# Mutating a minibinder against a DUF4394 domain

The target was a DUF4394 domain-containing protein from Alphaproteobacteria.

Target sequence: MPAQDPFQLYQRGASAPAADAFSITPNDGTDLATAARAIYVGGGGDLAVVTLGGTSITFVSVAAGSVLPCSVARVLATNTTATDIVGLV

Starting minibinder: SDELEAEFDALAAEFKELLRRQTKIVLRLLRRIAEEGDGEDAWDRFSEESGRAQEAFSFALSDDEDISDEDRLAAIEFARDLMQEIVEEFEPLS

Co-folded model of the target and the binder:
Amino acid sequence: MPAQDPFQLYQRGASAPAADAFSITPNDGTDLATAARAIYVGGGGDLAVVTLGGTSITFVSVAAGSVLPCSVARVLATNTTATDIVGLV
Amino acid sequence: SDELEAEFDALAAEFKELLRRQTKIVLRLLRRIAEEGDGEDAWDRFSEESGRAQEAFSFALSDDEDISDEDRLAAIEFARDLMQEIVEEFEPLS
Repeated sequence: MPAQDPFQLYQRGASAPAADAFSITPNDGTDLATAARAIYVGGGGDLAVVTLGGTSITFVSVAAGSVLPCSVARVLATNTTATDIVGLV
Repeated sequence: SDELEAEFDALAAEFKELLRRQTKIVLRLLRRIAEEGDGEDAWDRFSEESGRAQEAFSFALSDDEDISDEDRLAAIEFARDLMQEIVEEFEPLS
């Protein structure tokens, strides 16, 4: 019985493992284990991030289903109201 | 005024429509990098310019009381114009 990752098929639209993806839980104190090249937002809202350059930016009113092509080191819990956040590599 | 608000809303709507095209470019460029080992330079340029456009859009929509309506309108127009340029440039490359 193969273990299927249902998220894998969406991400493999580009290819595996090149469209690698990981769920993000916003955290003010911890960088992502791997910097994201883009952020998918499943539930719309504000998205507060620290970029790879160290800049803190809050993207306001990000639409549900949007993908932000931004090099992100951390997703902050403070000021983030977006949900279902996924990093893409 | 009602005219300024309507102009802002129209520009914001155009930007959001352009985001659909931008999302396809994201997925296609990441796929190109993964499958062909090619396209990192296009991705770097695309993501930098896209980030500038989305930052301007967020500025225009922020709740900051110190930002004038004139500055908001200028920012949303810049964001729409830049995103239009981005999708036109990068769709053929993606």

All structures and changes in binding described here were predicted by computation, not measured.

## Candidate 1: V26→L and R31→S

From what the model said, V26→L with R31→S likely weakened binding. These mutations in the binder's first helix enlarged a hydrophobic side chain and removed a positive charge. Neither version could be placed reliably on the target, so no contacts explained the drop. The starting design remained the current lead.

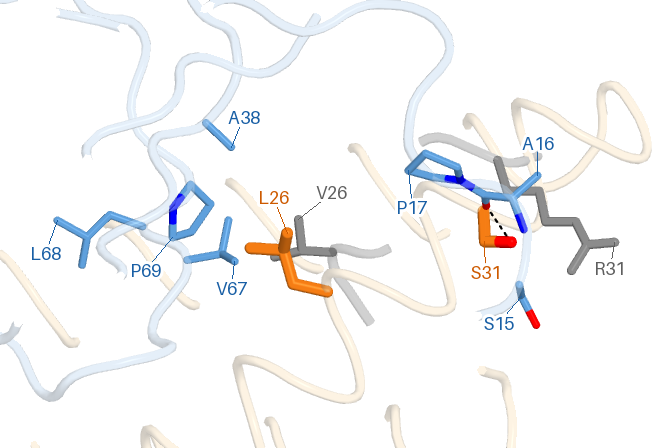
V26→L and R31→S with target residues including A38, V67 and P69, showing old side chains in gray, new ones in orange and the target's residues in blue. In every panel, a dashed line is a polar contact in that particular model; the discussion ignores those that don't recur across predictions.

## Candidate 2: L30→Q

Introducing L30→Q gave a decline in predicted binding. A leucine in the first helix became polar, but the binder's placement was still too uncertain to suggest why that hurt. The mutation was dropped.

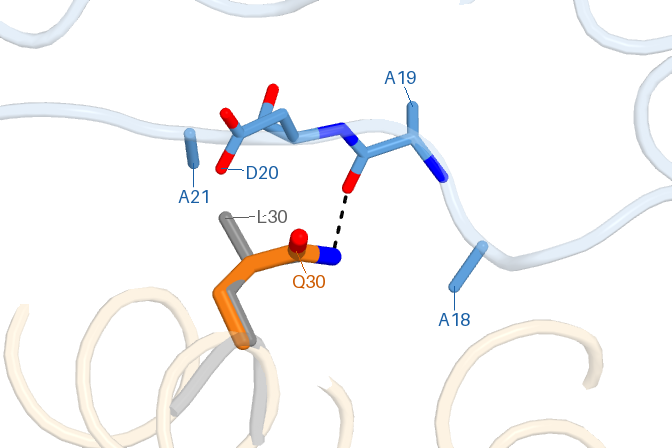
L30→Q with target residues A18 to A21, the old binder overlaid on the new pose.

## Candidate 3: G51→V

Due to G51→V, the modelled interaction was greatly reinforced. The binder now had a well-defined position, with the new valine in its second helix resting against the target's F59 and C70. Glycine has no side chain to offer such a hydrophobic patch, so valine plausibly filled an empty space, and it may also have steadied the helix. This became the current lead.

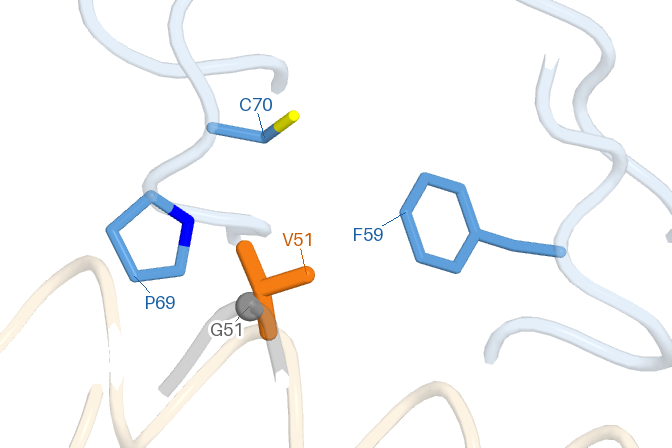
G51→V with the target's F59, P69 and C70.

## Candidate 4: V51→L

When it came to V51→L, predicted binding got much worse. Leucine still reached the target's F59 but traded C70 for I57, and the binder's S47 lost its hydrogen bond to the backbone of target P69. With glycine apparently too small and leucine too long, the site seemed to suit a compact hydrophobic group. Valine stayed.

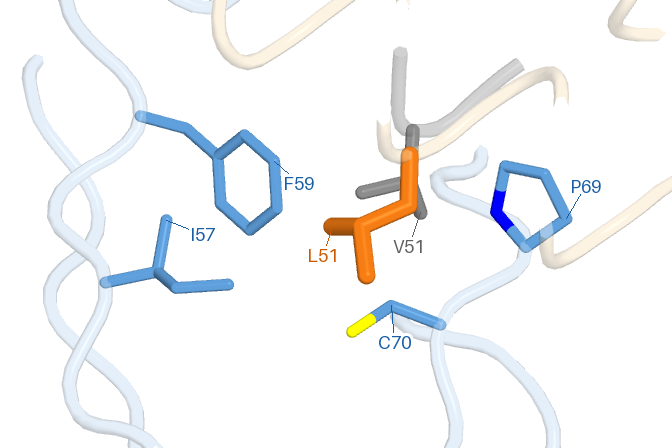
V51→L with the target's I57, F59, P69 and C70.

## Candidate 5: L19→P

According to the model, L19→P likely cut binding sharply. The leucine had only grazed the target's A63 and S66, yet with proline the binder had no dependable placement. Proline cannot donate a backbone hydrogen bond, so distortion of the first helix seemed a likelier cause than the loss of those faint contacts. The lead was unchanged.

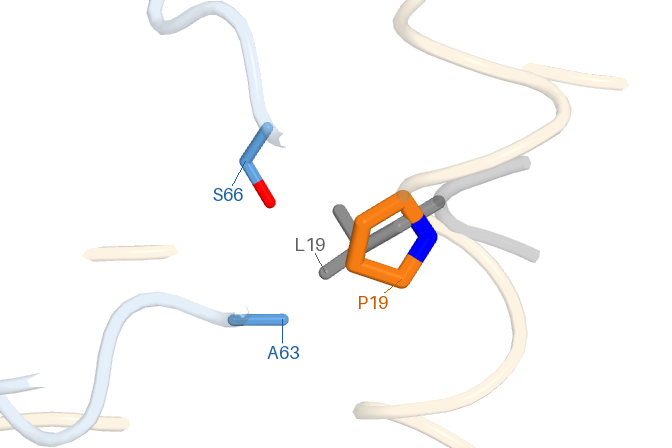
L19→P with the target's A63 and S66.

## Candidate 6: W43→L and F46→R

Making W43→L and F46→R together brought a steep decline in expected binding. In the second helix, W43 had lain against the target's R37 and P69, and F46 against P69 as well. Aromatic rings pair well with proline rings, and removing both left the docking uncertain. The blame could not be divided between the mutations, and neither was kept.

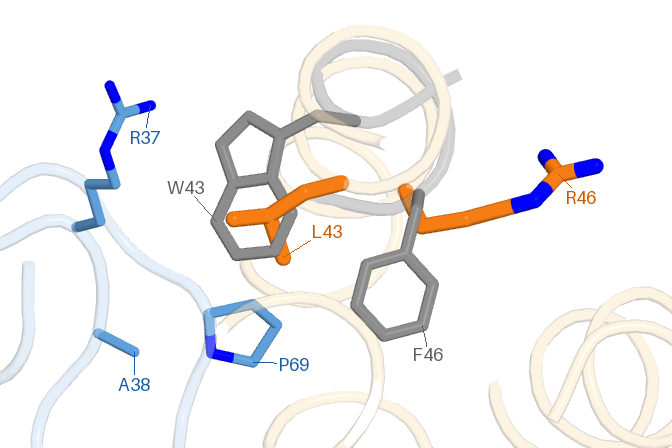
W43→L and F46→R with the target's R37, A38 and P69.

## Candidate 7: W43→E

With W43→E, the predicted interaction was badly undermined. Glutamate could in principle pair with the target's R37, but the model found no convincing arrangement. A negative charge was apparently no substitute for a broad ring covering both R37 and P69, and the tryptophan was retained.

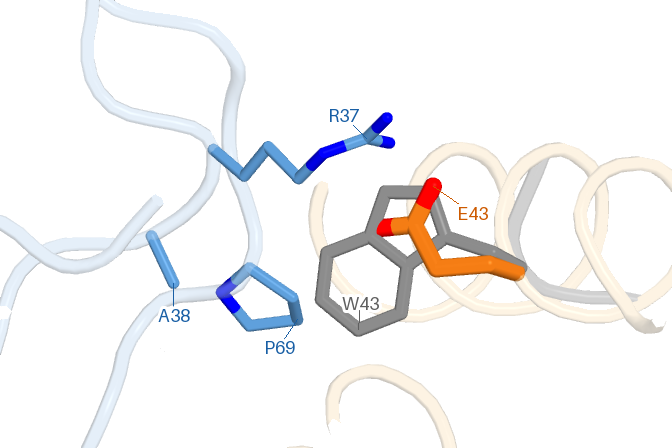
W43→E with the target's R37, A38 and P69, the variant overlaid on the earlier design's pose.

## Candidate 8: E55→P

As for E55→P, computed binding fell a long way. The glutamate had brushed the target's I57 and F59, whereas proline made no lasting contact, and the binder's S58 lost its packing against target F59. Proline probably bent the second helix, which would explain an effect one turn further along. It was discarded.

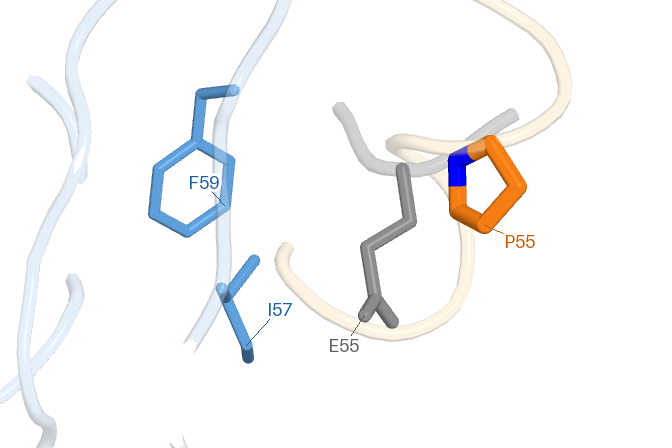
E55→P with the target's I57 and F59.

## Candidate 9: W43→V

The model indicated that W43→V likely diminished binding greatly. Valine kept the position hydrophobic, but the binder again lacked a clear placement. Taken with the glutamate result, this suggested that spanning the target's R37 and P69 required tryptophan's large, flat surface. The current lead stood.

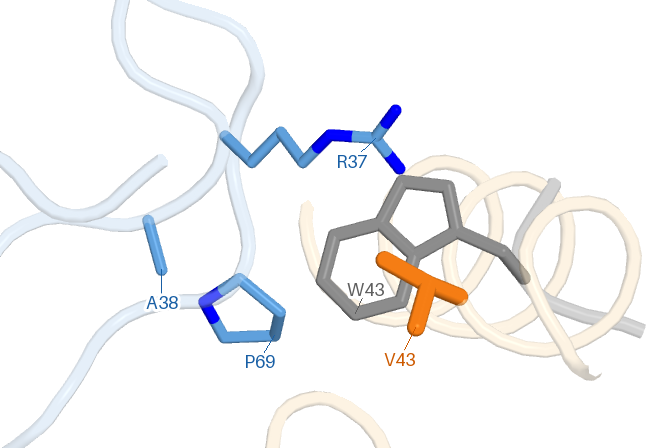
W43→V with the target's R37, A38 and P69.

## Candidate 10: F46→W

Putting in F46→W produced a large drop in predicted binding. Phenylalanine had sat against the target's P69, while the tryptophan version could not be docked with any certainty. Both are aromatic, so the bigger ring may simply have had too little room. Phenylalanine stayed.

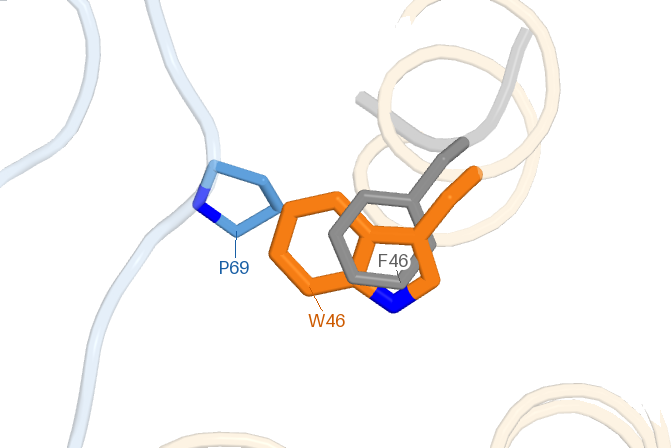
F46→W with the target's P69.

## Candidate 11: L27→M

Owing to L27→M, the modelled interaction was severely weakened. From the first helix, leucine had lightly touched the target's L88, and methionine just reached both V67 and L88. Such marginal contacts did not account for so large a loss. The mutation was not carried forward.

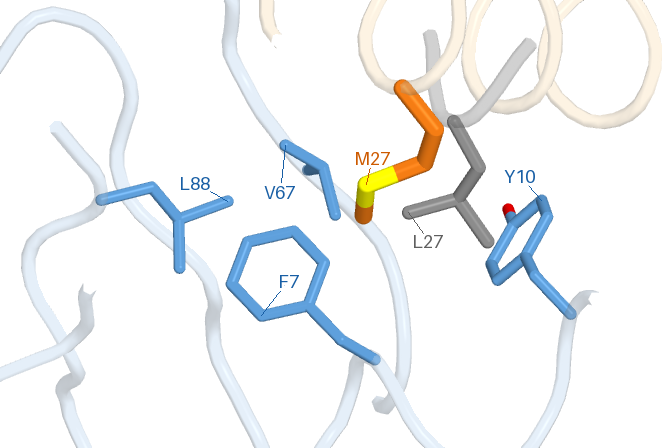
L27→M with the target's F7, Y10, V67 and L88.

## Candidate 12: A34→V

In the case of A34→V, predicted binding got far worse. This alanine in the first helix had no regular contact with the target, whereas valine pressed against the target's P17, A18 and A19. The added contact evidently did not pay, perhaps because extra bulk was unwelcome here or because valine suits helices less well than alanine. Alanine was kept.

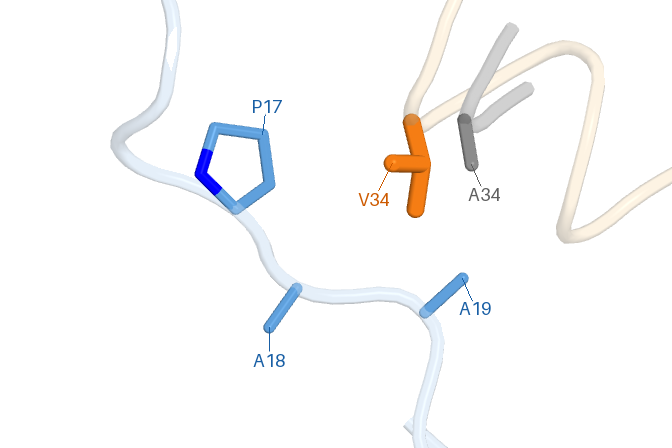
A34→V with the target's P17, A18 and A19.

## Candidate 13: D63→K

Going by the model, D63→K likely reduced binding. It reversed a charge in a binder loop, but neither side chain engaged the target consistently, so the contacts offered no explanation. The current lead kept its aspartate.

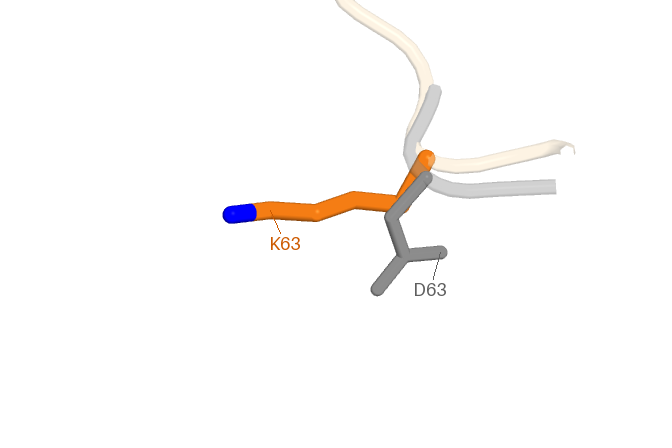
D63→K, with no target residue near enough to draw.

## Candidate 14: S50→A

Introducing S50→A brought an improvement in predicted binding. Both side chains lay against the target's P69, but alanine's methyl group plausibly suited that nonpolar ring better than a hydroxyl, and alanine also favors helices. The binder's Q22 gained a hydrogen bond to the backbone of target V67, while its S47 lost the one to P69. This candidate became the current lead, carrying V51 and A50.

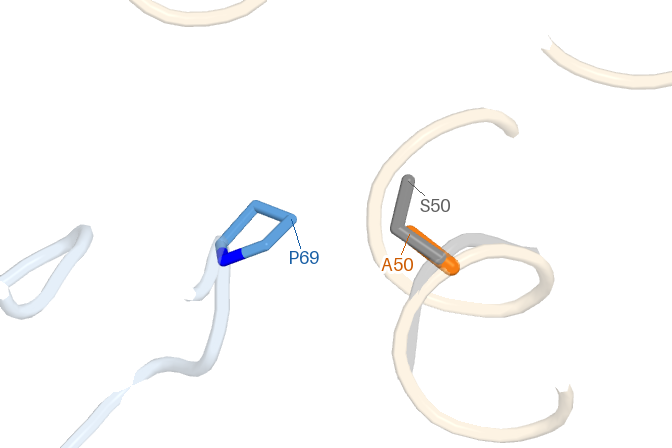
S50→A with the target's P69.

## Candidate 15: L30→R and Q54→F

Due to L30→R and Q54→F together, the computed interaction was strengthened. In the second helix, Q54 had contacted the target's F59 and L68, and phenylalanine extended this to P69, a natural match for a hydrophobic patch. In the first helix, L30 had met the target's R37 and L88. Arginine kept only R37, bringing two positive charges together.

The binder's S47 regained its hydrogen bond to the target's P69 backbone, while binder Q22 and I33 lost their packing against P69 and R37, respectively. Phenylalanine looked the more favorable change chemically, but neither mutation was tested alone, so neither could take the credit. Both entered the current lead.

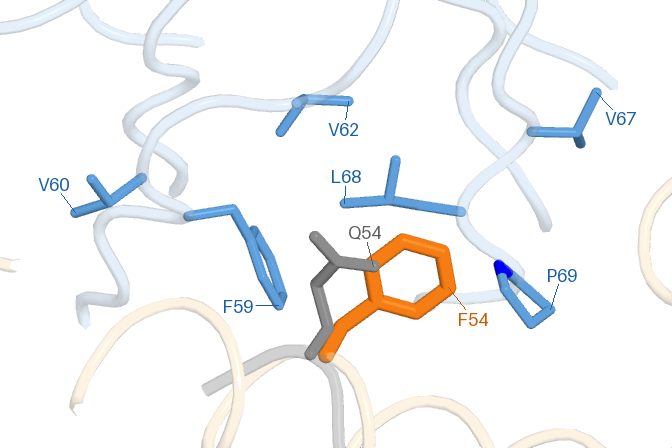
Q54→F with target residues including F59, L68 and P69.

## Candidate 16: S62→Q

When it came to S62→Q, expected binding got much worse. This loop serine had only skimmed the target's V60, yet glutamine left the binder without a reliable position. The longer side chain may have crowded the target or altered the loop, though the contacts could not settle that. Serine stayed.

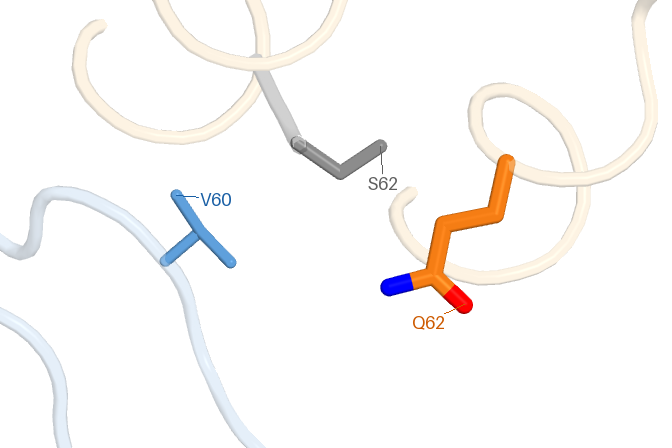
S62→Q with the target's V60, the variant overlaid on the earlier design's pose.

## Candidate 17: A34→L and S47→A

From what the model said, A34→L with S47→A likely lowered binding substantially. Unlike the alanine it replaced, L34 made faint contact with the target, at D20 and V89. A47 still lay against target P69 but had no hydroxyl to bond with its backbone. The binder shifted, and its R30 left the target's R37 for a salt bridge with D20.

Trouble from bulk at binder position 34 would fit the earlier valine result, but the lost hydrogen bond could also have mattered. Neither mutation was kept.

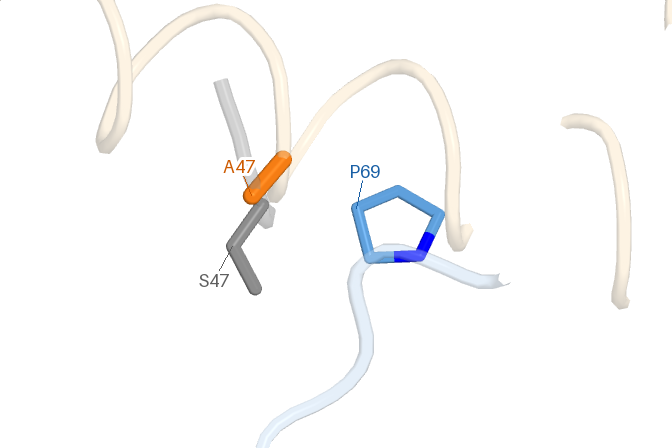
S47→A with the target's P69.

## What this target wants from a binder

The best design was candidate 15, carrying L30→R, S50→A, G51→V and Q54→F. Its predicted binding was far better than the starting design's, and its interface was modelled with confidence.

Final minibinder: SDELEAEFDALAAEFKELLRRQTKIVLRLRRRIAEEGDGEDAWDRFSEEAVRAFEAFSFALSDDEDISDEDRLAAIEFARDLMQEIVEEFEPLS

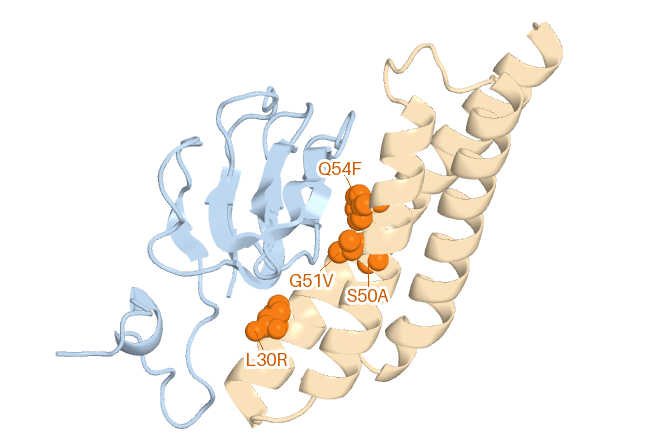
The final complex, with the target in pale blue, the binder in pale orange and side chains that differ from the start as orange spheres.

The predictions favored a binder that surrounded the target's P69 with mostly nonpolar side chains: V26 from the first helix, and W43, F46, A50 and F54 from the second. Size appeared to matter. The preferred residues were a broad tryptophan at 43, phenylalanine over the larger tryptophan at 46, alanine at 50, and a compact valine at 51 against the target's C70. Binder F54 also covered the target's F59 and L68, though its benefit was seen only alongside R30.

Polar contacts bordered this patch. The binder's Q22, S47 and S58 hydrogen-bonded to the target backbone at V67, P69 and V60, respectively, and its acidic E40 and D44 formed salt bridges with target R37. None of these five positions was mutated on its own, so their individual worth remained uncertain.

The predictions argued against putting proline in the helices, replacing W43 with something smaller, and enlarging binder positions 34, 46, 51 or 62. Even L27→M and D63→K, with little or no target contact, were predicted to weaken binding, so positions outside the main patch could not be assumed free to change.